Interviewer: The target is a Clostridium phosphopantetheine-binding protein, or possibly one domain of it: MCINIYALSNLENETDGVNNRSSEKRTQEILIKLFKKILEIEKVSIRDCFYDLGGHSFKLMMLINYIEKKIKTFHLNYL

The starting design is a 67-residue minibinder: SSIDEALLEGLRLFFILYLAIKKTGDPDMEQEAYKAMARNIRSVYESPEASEELKKAVRKMLEKMKK

How does it sit?

Designer: Every structure and outcome here is computed, with nothing measured in an assay. The binder's first helix lays hydrophobic side chains along the target's helices, flanked by salt bridges from Glu9 to target Arg26 and from Arg12 to target Asp16. Its second helix reaches target Met61 and Glu68, and its third meets target Glu14 through Asp16.

Interviewer: Each step changes the incumbent, the best design so far. Which binds more tightly, the D4E variant or the incumbent?

Designer: Neither; they are predicted to be equivalent. Asp4, in the first helix, has no steady contact. The longer glutamate hydrogen-bonds to target Tyr78 and rests against it, without evident benefit, so Asp4 stays.

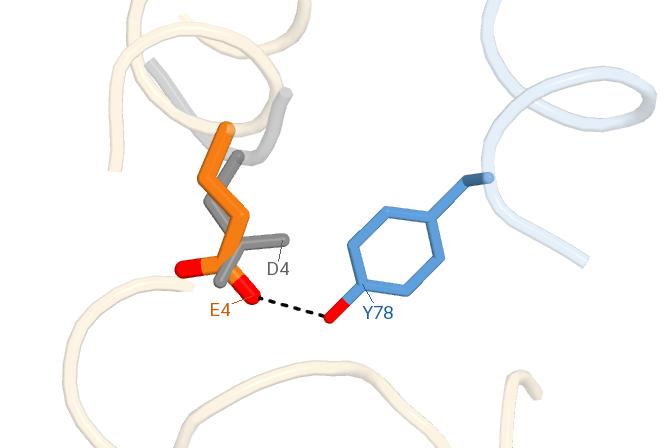
D4E beside target Tyr78, with the old side chain gray, the new one orange and target residues blue. The close-ups each come from a single predicted structure, whose polar contacts are dashed; a bond that most other predictions lack is treated as absent in the text.

Interviewer: Is the A36V variant a stronger binder or a weaker one?

Designer: Neither, by prediction. Ala36, in the second helix, only grazes target Glu68. Valine reaches target Ile64, but binder Leu17 loses target Ile67, perhaps canceling the gain. Ala36 stays.

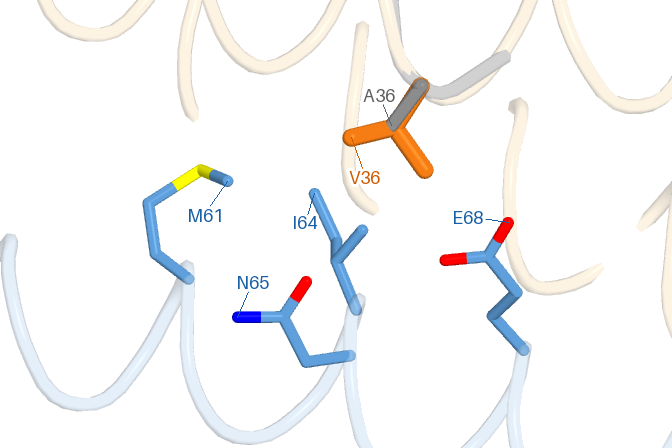
A36V with target Met61, Ile64, Asn65 and Glu68.

Interviewer: Were the binder to carry F15T, I16E and S47L, how would it fare?

Designer: Likely far worse, so all are dropped. In the incumbent, Phe15 lies against target Thr15, Ile16 against target Leu8, Leu11 and Glu12, and loop residue Ser47 brushes target His75. The variant cannot be placed reliably. A charge beside those leucines could be costly, but no change is tested alone.

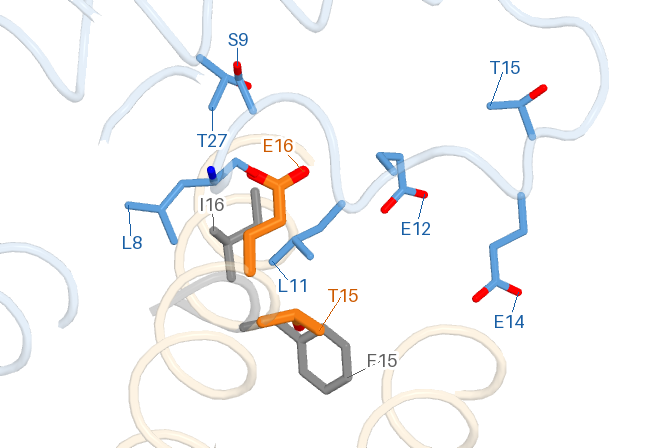
I16E and F15T with target Leu8, Leu11, Glu12 and Thr15 among the residues drawn.

Interviewer: How would you describe the impact of L8G, F15W and I16V on binding?

Designer: Negative, most likely, and the incumbent stands. Again the binder's placement is uncertain. Leu8 hardly meets target Asp16, but glycine may loosen the first helix, while bulkier tryptophan and shorter valine may fit poorly where Phe15 and Ile16 sit. Those causes can't be separated.

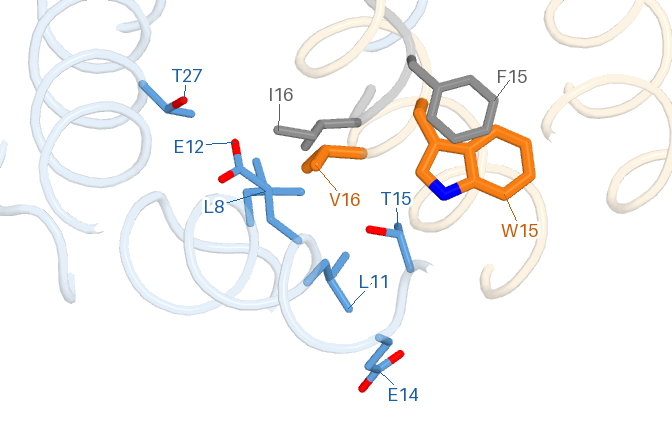
I16V and F15W near target Leu8, Leu11, Glu12 and Thr15.

Interviewer: Does S47N give better affinity?

Designer: No, predicted affinity is about equal. Both small polar side chains merely skim target His75 from the loop, so little seems at stake. Ser47 remains.

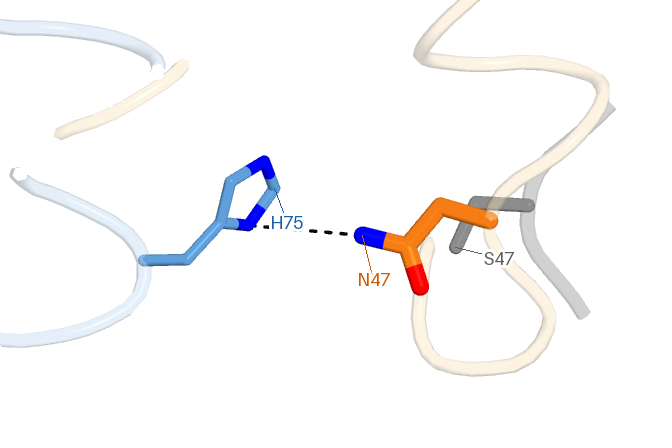
S47N beside target His75.

Interviewer: Would you estimate that E32S improves, impairs or maintains binding?

Designer: It likely maintains it. Glutamate and serine at this second-helix position both make only glancing contact with target Met61, suggesting the charge contributes little. The change isn't kept.

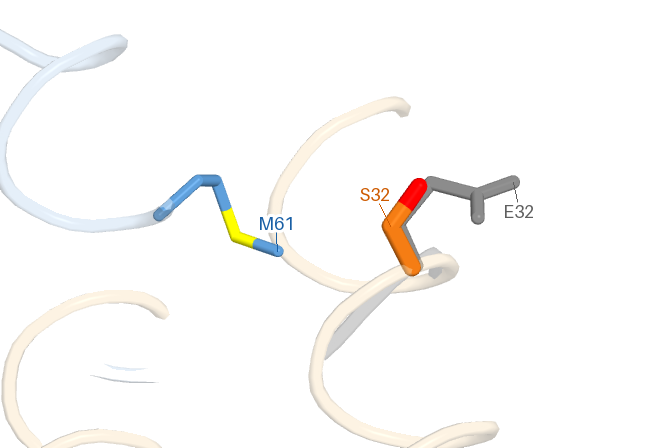
E32S beside target Met61.

Interviewer: Compare the K64L variant with the incumbent. Which binds more tightly?

Designer: The incumbent is expected to, and it stays. Lys64, in the third helix, lies against target Glu14 and Thr15 and hydrogen-bonds to the Glu14 backbone. Leucine still touches Thr15, but its side chain cannot donate that bond, which probably explains the decline.

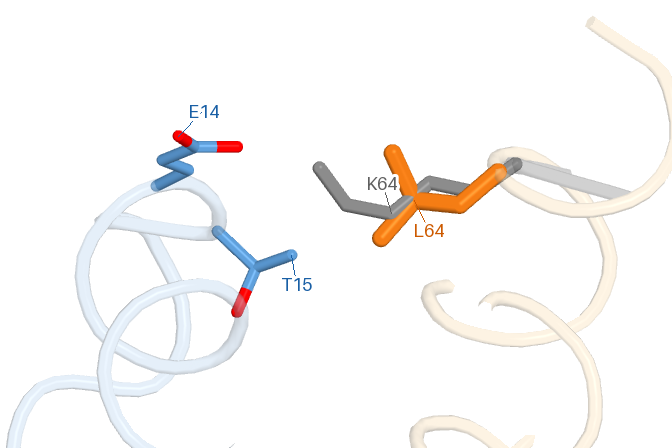
K64L with target Glu14 and Thr15.

Interviewer: With E9Q, L13A and F15V, is the binder stronger or weaker?

Designer: Far weaker in the prediction, with no dependable bound arrangement, so none is kept. Glutamine lacks the charge Glu9 pairs with target Arg26. Alanine would leave space where Leu13 covers target Ile30 and Leu31, and valine removes the ring against target Thr15. Any of these first-helix losses could matter.

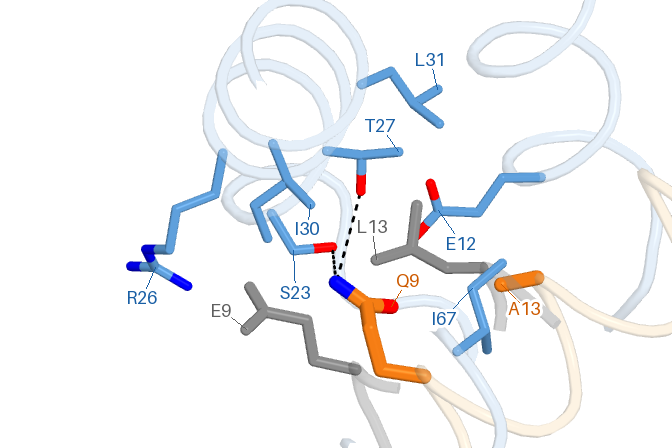
E9Q and L13A with target Arg26, Ile30, Leu31 and nearby residues.

Interviewer: How would a binder carrying G10Y fare?

Designer: Likely better, and it becomes the incumbent. Gly10 scarcely reaches target Ile67 and Ile71, whereas tyrosine settles against both, plus target Lys70 and Phe74. The ring probably fills an empty, largely hydrophobic space, and replacing glycine may steady the first helix. Binder Asp4 and Leu7 also pick up target Tyr78.

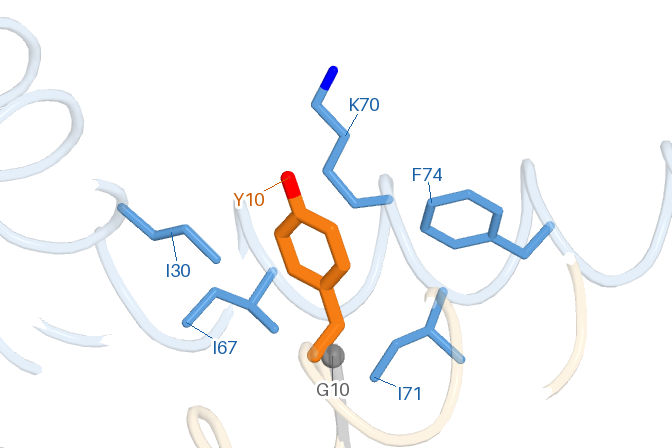
G10Y with target Ile30, Ile67, Lys70, Ile71 and Phe74.

Interviewer: What is the impact of K64R on binding?

Designer: Strongly negative, most likely, so Lys64 stays. Arginine retains the charge, yet loses the bond to the target's Glu14 backbone and only brushes target Thr15. Since leucine loses that bond too, the site seems to suit lysine's particular reach and compact tip. The contacts don't explain the size of the drop.

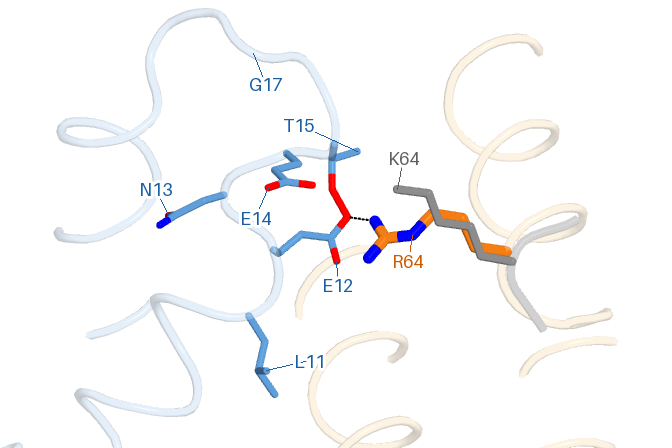
K64R with the target stretch from Leu11 to Thr15, and Gly17.

Interviewer: Does A6K give better affinity than the incumbent has?

Designer: Yes, better predicted affinity, and it is carried forward. Alanine and lysine at this first-helix position both touch target Phe74. Lysine's long chain might cover more of the ring, or its charge might interact with the ring face, though the contacts don't establish why.

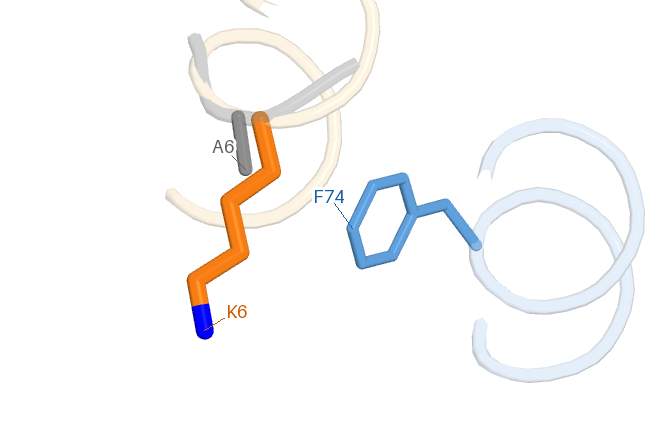
A6K beside target Phe74.

Interviewer: Do I3A, K6N and R12K together improve, impair or maintain binding?

Designer: They likely impair it badly, and are discarded. In the first helix, Ile3 touches target Phe74, Asn77 and Tyr78, while alanine keeps only Tyr78. Asn6 still meets Phe74. Lys12 touches target Thr15 and Asn19 but lacks Arg12's salt bridge to target Asp16. Lost packing and lost charge pairing may both contribute.

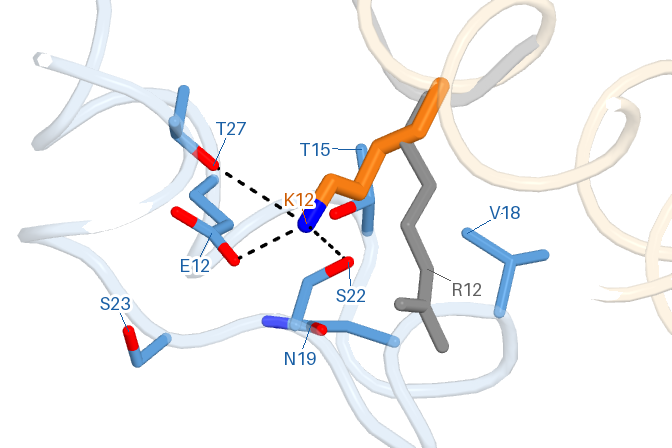
R12K with target Glu12, Thr15, Asn19 and neighboring residues.

Interviewer: Which binds more tightly, the incumbent or a variant with F14L, E32M and E49K?

Designer: The variant is predicted to, and it becomes the incumbent. In the first helix, Leu14 keeps Phe14's contacts with target Ile64 and Ile67 but gives up Glu68. Met32 lies against target Met61 and Ile64, a hydrophobic patch glutamate hardly reaches. In the loop, Lys49 touches target Tyr78 as Glu49 does. Binder Asn40 also hydrogen-bonds to target Glu68. The added packing is a plausible cause, but the credit belongs to the set.

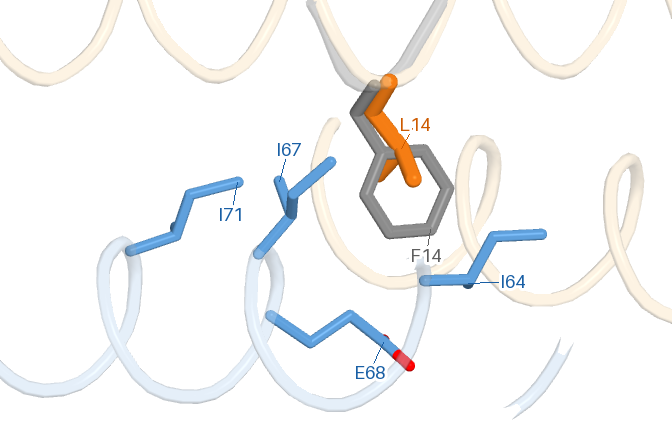
F14L with target Ile64, Ile67, Glu68 and Ile71.

Interviewer: Does M32F make a stronger binder or a weaker one?

Designer: Neither; modelled binding is equivalent. Phenylalanine covers the same target Met61 and Ile64, so either hydrophobic shape appears to fit. Met32 stays.

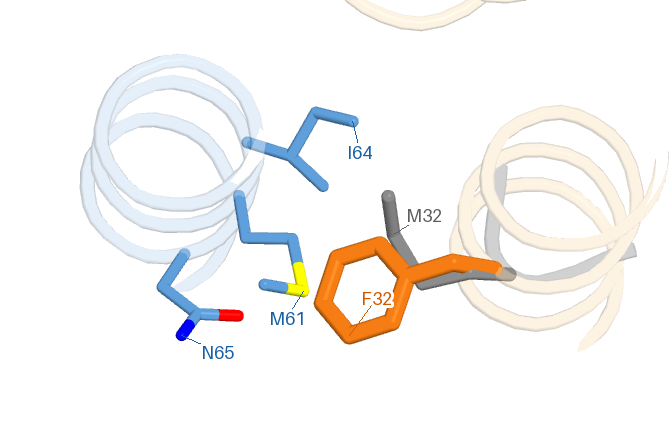
M32F with target Met61, Ile64 and Asn65.

Interviewer: Were the binder to carry D4S, L11Q and L54Q, how would it fare?

Designer: Likely worse, so the incumbent holds. Ser4 loses Asp4's hydrogen bond to target Tyr78, and polar Gln11 largely gives up Leu11's contact with target Ile71. Position 54, in the third helix, only skims Tyr78 either way. The first-helix losses look the likelier causes, though neither is isolated.

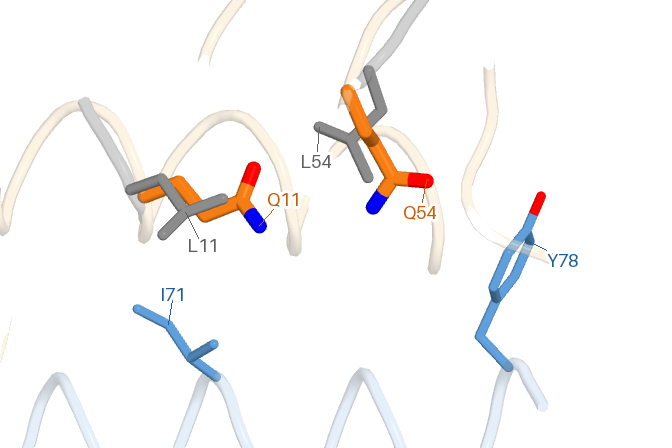
L11Q and L54Q with target Ile71 and Tyr78.

Interviewer: And the impact of K49Q on binding?

Designer: Negligible, most likely. Glutamine rests against target Tyr78 just as lysine does, suggesting that a positive charge isn't needed here. Lys49 stays.

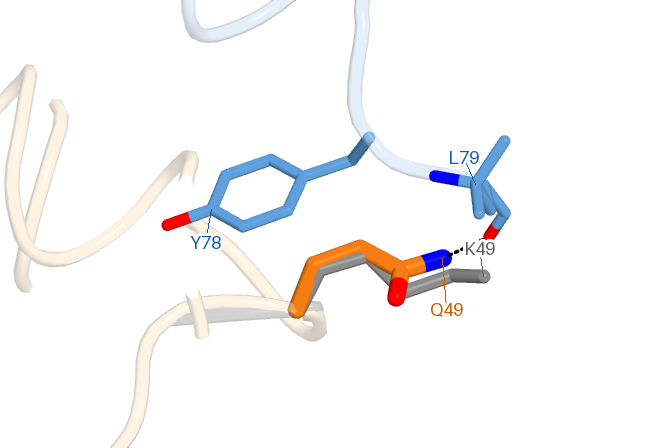
K49Q with target Tyr78 and Leu79.

Interviewer: Which design is best overall?

Designer: The one carrying A6K, G10Y, F14L, E32M and E49K. It has a confidently modelled interface and is predicted to bind far better than the start: SSIDEKLLEYLRLLFILYLAIKKTGDPDMEQMAYKAMARNIRSVYESPKASEELKKAVRKMLEKMKK

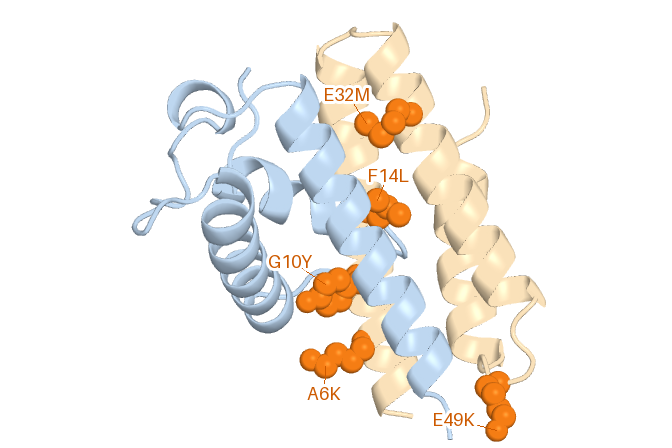
The whole final complex, with the target pale blue, the binder pale orange and side chains that differ from the start as orange spheres.

Interviewer: So what does this target want from a binder?

Designer: The predictions favor a well-filled hydrophobic face on the first helix, with Tyr10 against target Ile67, Ile71 and Phe74, and Lys6 beside that same Phe74. They also favor Lys64 bonding to the target's Glu14 backbone. Single changes support all three.

The evidence for the rest comes from grouped changes and contacts. It favors hydrophobic side chains at binder positions 3, 11, 13, 14, 15 and 16, with Glu9 and Arg12 paired to target Arg26 and Asp16, and Asp4 bonded to target Tyr78. Methionine or phenylalanine at 32 covers target Met61 and Ile64, while positions 36, 47 and 49 tolerate the substitutions tried singly.

The predictions argue against shrinking the hydrophobic face, making it polar, or assuming lysine and arginine are interchangeable. An extra contact alone is no assurance of better predicted binding.